The target is a protein from Myxococcota that contains a co-chaperone DjlA N-terminal domain, and the sequence used here may be just one domain of it. The site is a largely helical surface with an adjoining loop, where acidic side chains lie among alanines and other nonpolar residues. All structures and binding outcomes here are computed predictions, and none comes from an assay.

Target sequence: MSLANLVPAGVKPSTEQSDVLLELAYLATAVDGRLDDEELAAFKLLVGRLHGKAPSDSAVDALLDRFAGNVEHAEISERVQKLAPALPEGLRPLAFKLAVGLGVADLDASEEESDLQVVLAEALGLDEDRVDELTAEVFASLDAGEES

Starting design, a 93-residue minibinder: MSEEEKKESSRRSAPYLKRMIRVLILLMEKKGLEGSPKARKMMEKVEELWKRFLKNADPEVVQEIKDYLKETLEQASDDSPHLKKFFKKLLNI

Structure prediction before any mutation:
Amino acid sequence: MSLANLVPAGVKPSTEQSDVLLELAYLATAVDGRLDDEELAAFKLLVGRLHGKAPSDSAVDALLDRFAGNVEHAEISERVQKLAPALPEGLRPLAFKLAVGLGVADLDASEEESDLQVVLAEALGLDEDRVDELTAEVFASLDAGEES
Amino acid sequence: MSEEEKKESSRRSAPYLKRMIRVLILLMEKKGLEGSPKARKMMEKVEELWKRFLKNADPEVVQEIKDYLKETLEQASDDSPHLKKFFKKLLNI
């Protein structure tokens, strides 16, 4: 499954907006400040899609180190609540879809990740019906259950 | 793990399971994926979550989710036979 496919073809966030999208997806998923191997691979592809070119491994590592340095684990919800309103309304659904997609890259999201997705949805101003629809769109786009 | 830790974990996992059930309903009834390979894979994931929930959760919380499933089964469209069959399977009826 490629997380980059969730980014619509006409959507071109600024560099600053792209980094907010990436940090929110990281914060909603990286329970102990780390992504597992499948999440990391998905994150790297997303960075490439949003930045417009494939990143080096060191560039991805530097970005993740910066995100981890922005917040202690106990403060993740507060950081999400400060970052999410900075996104224009048109990017808020995408932010949520990327967070869900990163968290279910291997179809095995943790309960803590799910709790953070609720915090994110509230911070993005998304009601429960919209959250369910966006989540269904992510699952509908997954390759995990398709024959090839 | 203490009994209090199991009860706390159960209360955190119940909302997640309910959300996954709602997402499954949307996939099958609104996205036109009834009977598709994607819907079958989602059903397998929901069933896996349900089985883990049954093993680890507070019986009171388990009953709340069973009641939710019964209500959802009663409201399920007659046009969604795979969904109805799946909910009956989870409820063992």

The binder's first helix lies along the site. Its Val23 and Leu27 rest on the target's Ala136 and Phe139, while its Arg22 forms salt bridges with the target's Glu128 and Asp132. The second helix reaches the target's loop at Leu107 and Asp108. Every mutation is made in the binder, and each variant is compared with the working design, the best one so far.

Engineered into the starting design, Y16W/K41R is predicted to preserve binding. Like the tyrosine it replaces, Trp16 lies against the target's Ser114, and it also reaches Val104. Arg41 meets the target's Asp143, where the lysine had no steady partner. The added contact brings no clear benefit, so the starting design stays.

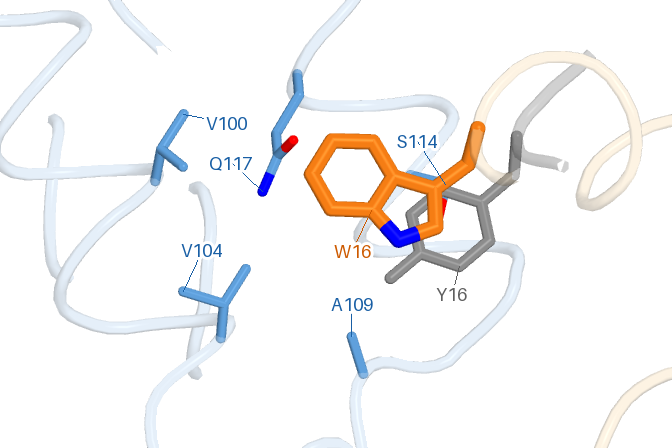
Y16W is shown near the target's Val104, Ala109 and Ser114, with the old side chain gray, the new one orange and target residues blue. Here and below, any dashes link polar atoms that lie close in one sampled model; a bond that most other predictions lack is treated as absent in the text.

The R22Y/K31Y variant's predicted affinity is lower. Lys31 only grazed the target's Glu137, but Arg22 paired with its Glu128 and Asp132, which an uncharged tyrosine cannot do in the same way. Losing those salt bridges is a plausible cause, though the variant cannot be placed reliably and either mutation may contribute.

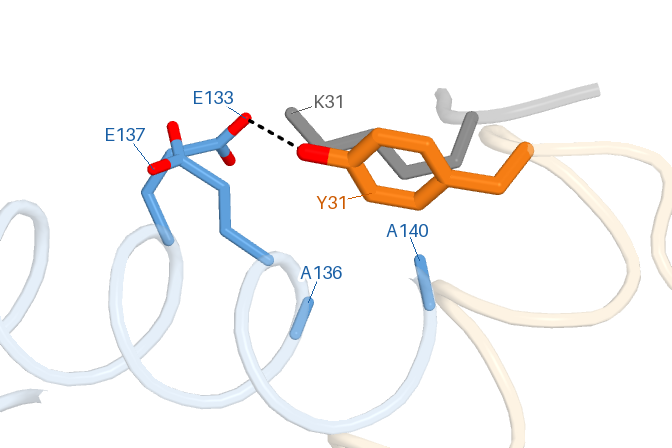
K31Y is shown with the target's Glu133, Ala136, Glu137 and Ala140.

Under Y16R/L26V, modelled affinity goes down. The variant gives up an aromatic ring against the target's Ser114 and shortens the side chain that covered its Asp132 and Ala136. Both changes could weaken packing, but the binding geometry is too uncertain to tell.

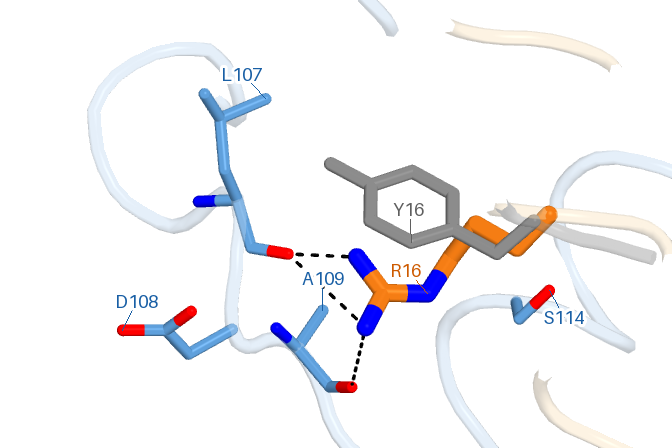
Y16R is shown with the target's Leu107, Asp108, Ala109 and Ser114.

Our model suggests that S9D/K41E does not affect recognition of the target. Ser9 only brushed the target's Glu111, and Asp9 now sets a like charge near it. Meanwhile, Glu41 settles against the target's Leu107, and the binder's Ser36 and Lys38 backbone gain hydrogen bonds to Asp143. These effects may cancel or may all be minor.

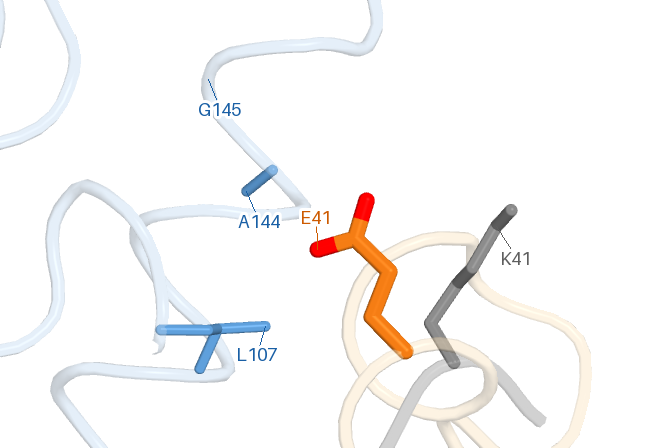
K41E is shown with the target's Leu107, Ala144 and Gly145.

Introducing S9H/K41Q also preserves predicted binding. His9 stays as marginal to the target's Glu111 as serine was, and Gln41 leans on its Leu107. The binder's Lys38 backbone gains a hydrogen bond to the target's Asp143, while Arg22 loses packing against Asp132. The starting design remains the working design.

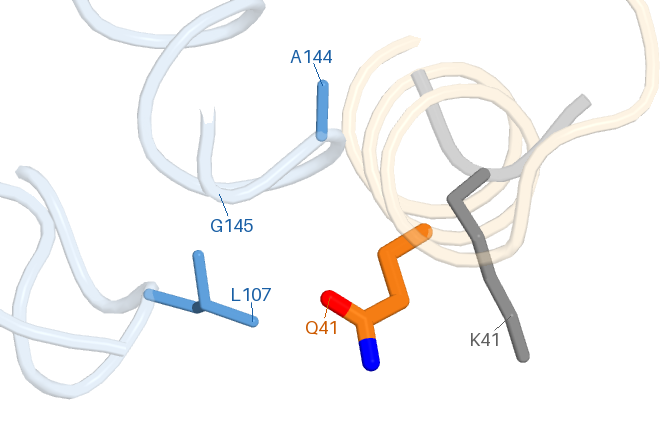
K41Q is shown with the target's Leu107, Ala144 and Gly145.

The K38V variant's computed affinity is higher, and it becomes the working design. Lys38 rested on the target's Ala140, whereas Val38 sits against Phe139 and Asp143 and hydrogen-bonds to the latter through its backbone. The binder's Ser13 loses its packing on the target's Glu111. Since a backbone bond from position 38 has already appeared without benefit, the fit of a compact nonpolar group against the phenylalanine ring is the likelier explanation.

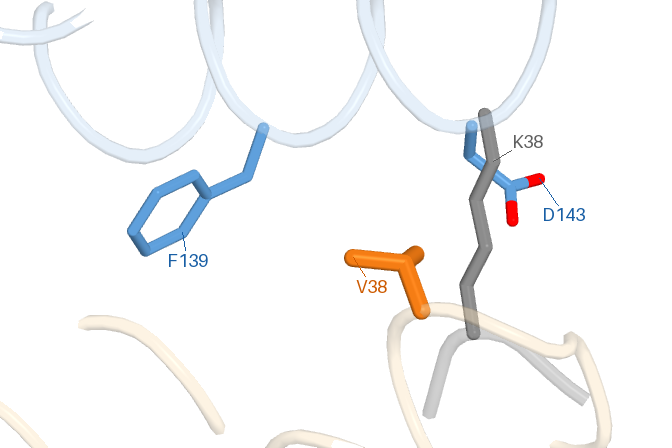
K38V is shown with the target's Phe139 and Asp143, the old binder laid onto the new pose.

Under R19M, predicted affinity goes down. Arg19 donated a hydrogen bond to the target's Gln117, while methionine makes only glancing contact with Asp132 and Thr135. Methionine is also long and flexible, but it has neither donor groups nor charge, so this position seems to need arginine's polar tip.

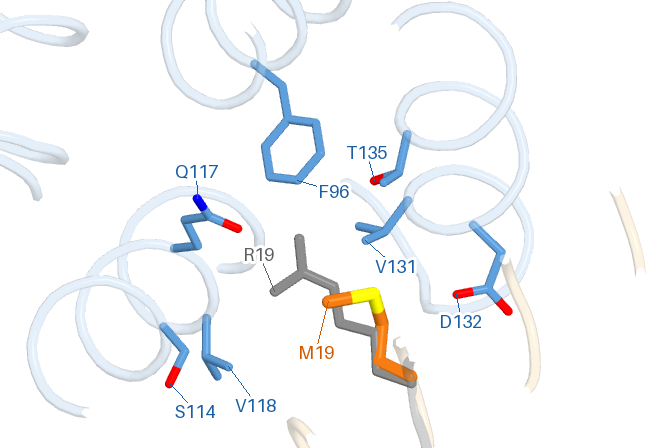
R19M is shown among target residues including Ser114, Gln117, Asp132 and Thr135.

Our model suggests that Y16F/V23A severely hinders recognition. Phe16 keeps the tyrosine's contact with the target's Ser114 and trades Glu111 for Ala109. Ala23 still reaches the target's Thr135 but loses Ala136 and Phe139, probably leaving a gap in the nonpolar contact. Elsewhere, the binder's Arg12 loses its salt bridge to Asp115 and Arg22 its packing on Glu128, while Arg52 gains a bridge to Asp108. This variant alone cannot separate the two mutations.

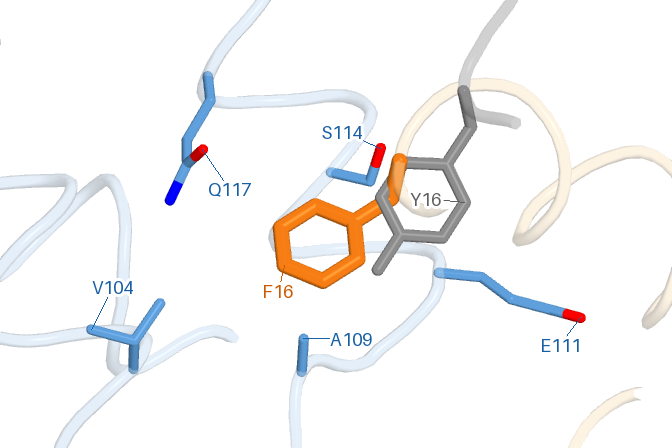
Y16F is shown with the target's Val104, Ala109, Glu111, Ser114 and Gln117.

Engineered into the working design, L27P is predicted to loosen binding greatly, and the complex has no dependable arrangement. Leu27 covered the target's Ala136, Phe139 and Ala140. Proline has less reach and lacks the backbone hydrogen that a helix needs, so it probably both uncovers this patch and distorts the first helix.

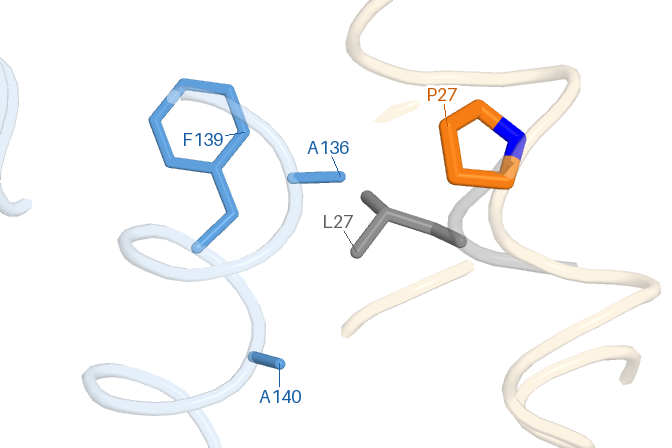
L27P is shown with the target's Ala136, Phe139 and Ala140, the variant laid onto the earlier design's pose.

The P37S/K45V variant's modelled affinity is lower. Ser37 hydrogen-bonds to the target's Asp143, which proline only skimmed, and Val45 firms up the lysine's faint contact with Leu107. These contacts do not explain the decline. One possibility is the loss of positive charge near the target's acidic loop.

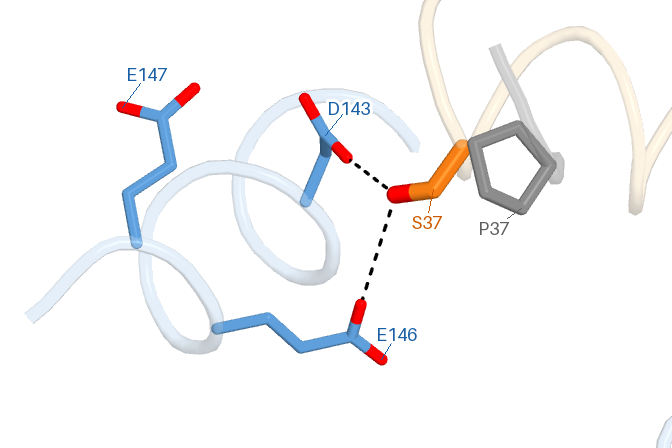
P37S is shown with the target's Asp143, Glu146 and Glu147.

Under L27H, computed affinity holds steady. Histidine keeps the leucine's contact with the target's Phe139 and hydrogen-bonds to Asp143, but gives up Ala136 and Ala140, which the binder's Lys30 now covers. The binder's Arg19 gains a hydrogen bond to Thr135, and Val23 slips off Ala136. Polar gains seem to offset lost packing, and the working design keeps its leucine.

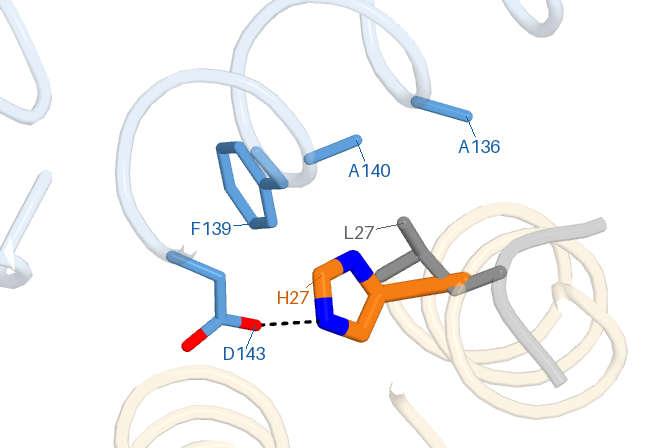
L27H is shown with the target's Ala136, Phe139, Ala140 and Asp143.

Our model suggests that L27F/K41L hinders recognition. Phe27 retains the target's Phe139 and Ala140 but shifts from Ala136 to Asp143, to which its ring, unlike histidine's, offers no hydrogen bond. Leu41 exchanges a salt bridge with the target's Glu146 for contact with Leu107. The binder's Leu33 also leaves Ala140, although Ser36 gains a bond to Asp143. Either mutation could be responsible.

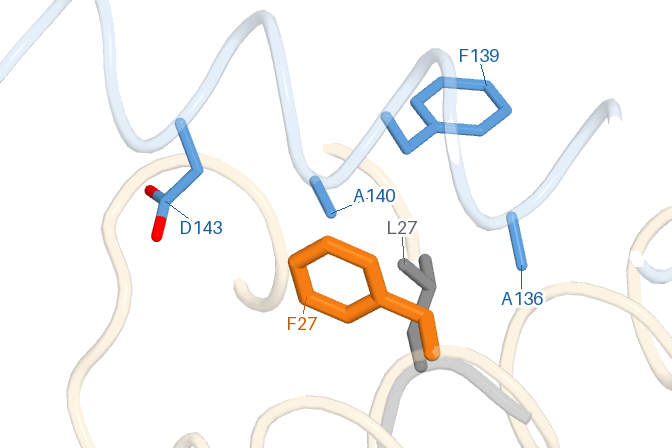
L27F is shown with the target's Ala136, Phe139, Ala140 and Asp143.

Engineered into the working design, P15R/Y16F tightens predicted binding greatly, and both mutations are carried forward. Phe16 adds the target's Ala109 and Ser110 to the tyrosine's contacts with Glu111 and Ser114, and the binder's Lys45 hydrogen-bonds to the Ala109 backbone. Neither proline nor arginine at position 15 contacts the target steadily, but removing a proline may regularize the helix, and positive charge suits an acidic partner. The credit belongs to the pair, though the result makes V23A the stronger suspect in the earlier Y16F/V23A decline.

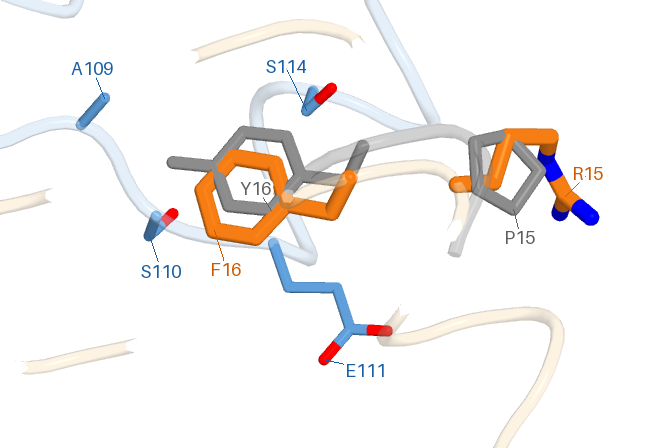
Y16F, from P15R/Y16F, is shown with the target's Ala109, Ser110, Glu111 and Ser114.

The L26I/P37R variant's predicted affinity is higher, making it the new working design. Ile26 keeps the leucine's contacts with the target's Asp132 and Ala136 and adds Glu133. Where proline scarcely reached the target's Asp143, Arg37 hydrogen-bonds to it through the backbone and lies along Glu146, forming a salt bridge. Broader packing and charge pairing could both help, but neither mutation is tested alone.

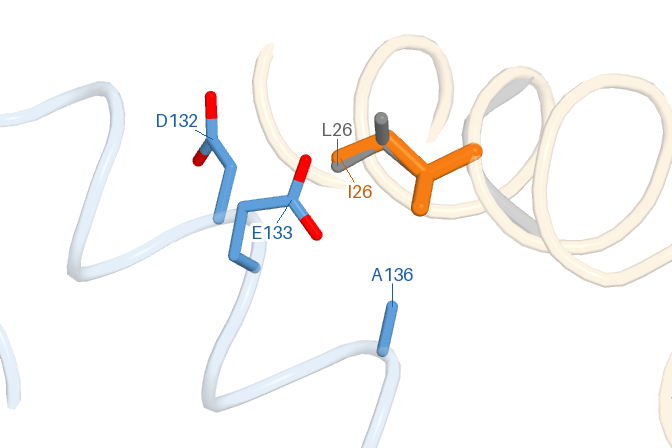
L26I is shown with the target's Asp132, Glu133 and Ala136.

Under F16M/V23A, modelled affinity goes down sharply. Met16 loses the ring's contact with the target's Ala109, and Ala23 keeps Thr135 but loses Ala136. The binder's Arg19 gives up hydrogen bonds to Ser114 and Thr135, and Arg22 again loses packing on Glu128, despite Arg12 regaining its bridge to Asp115. Both variants containing V23A fall steeply, which suggests that valine helps seat the helix, although position 16 changes each time too.

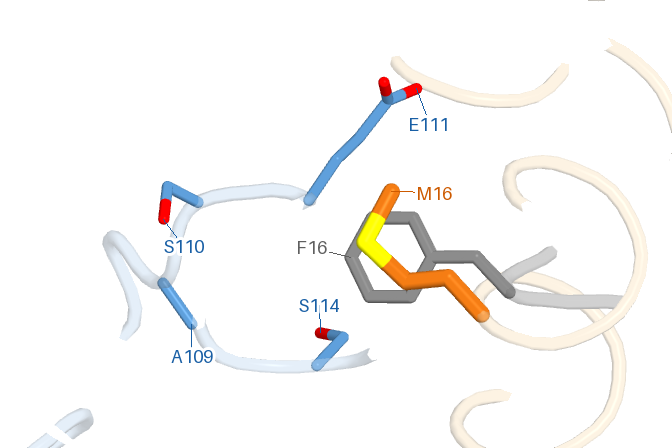
F16M is shown with the target's Ala109, Ser110, Glu111 and Ser114.

Our model suggests that K41L/I65V leaves recognition about the same, and it is not adopted. Leu41 drops the lysine's contact with the target's Leu107, position 65 in the third helix has no steady target contact before or after, and the binder's Ser13 backbone gains a hydrogen bond to Glu111. This tolerance of K41L points toward L27F as the earlier liability, although the background now differs.

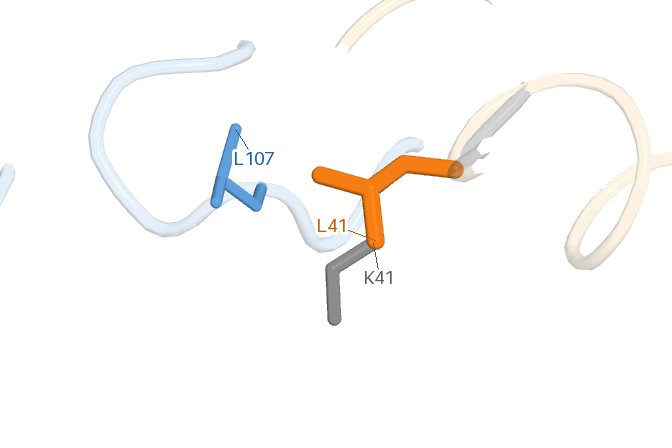
K41L is shown with the target's Leu107.

The best design overall combines P15R/Y16F/L26I/P37R/K38V. It is predicted to bind far better than the starting design, with a confidently modelled interface.

Final design: MSEEEKKESSRRSARFLKRMIRVLIILMEKKGLEGSRVARKMMEKVEELWKRFLKNADPEVVQEIKDYLKETLEQASDDSPHLKKFFKKLLNI

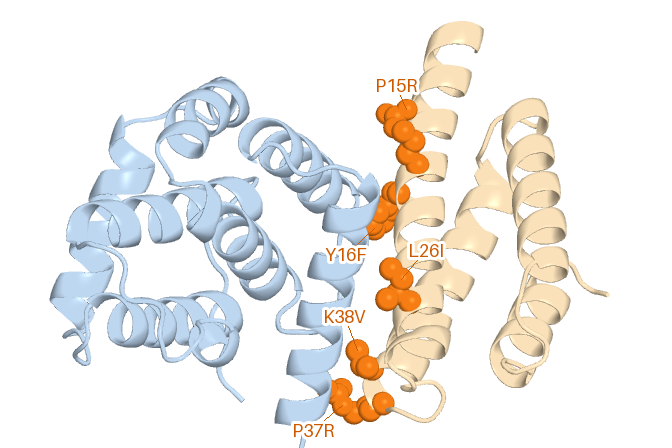
The final complex is shown with the target pale blue, the binder pale orange and side chains that differ from the start as orange spheres.

Against this target, the predictions favor a nonpolar core flanked by positive charges. The binder's Val23, Ile26, Leu27, Val38 and Met42 together cover the target's Ala136, Phe139 and Ala140, with valine preferred over lysine at position 38 and histidine tolerated at 27. At position 16, phenylalanine, accompanied by Arg15, suits the target's stretch from Ala109 to Ser114.

Around that core, the predictions favor long basic side chains that can reach polar partners. The binder's Arg19 hydrogen-bonds to the target's Ser114, Gln117 and Thr135, while Arg22 pairs with Glu128 and Asp132, Lys30 with Glu133, Arg37 with Glu146 and Lys45 with Asp108. Positions 9 and 41 appear permissive. The clearest things to avoid are proline at 27 and methionine at 19. Paired mutations also argue, less directly, against alanine at 23, phenylalanine at 27 and removing the charge at 22 or 45.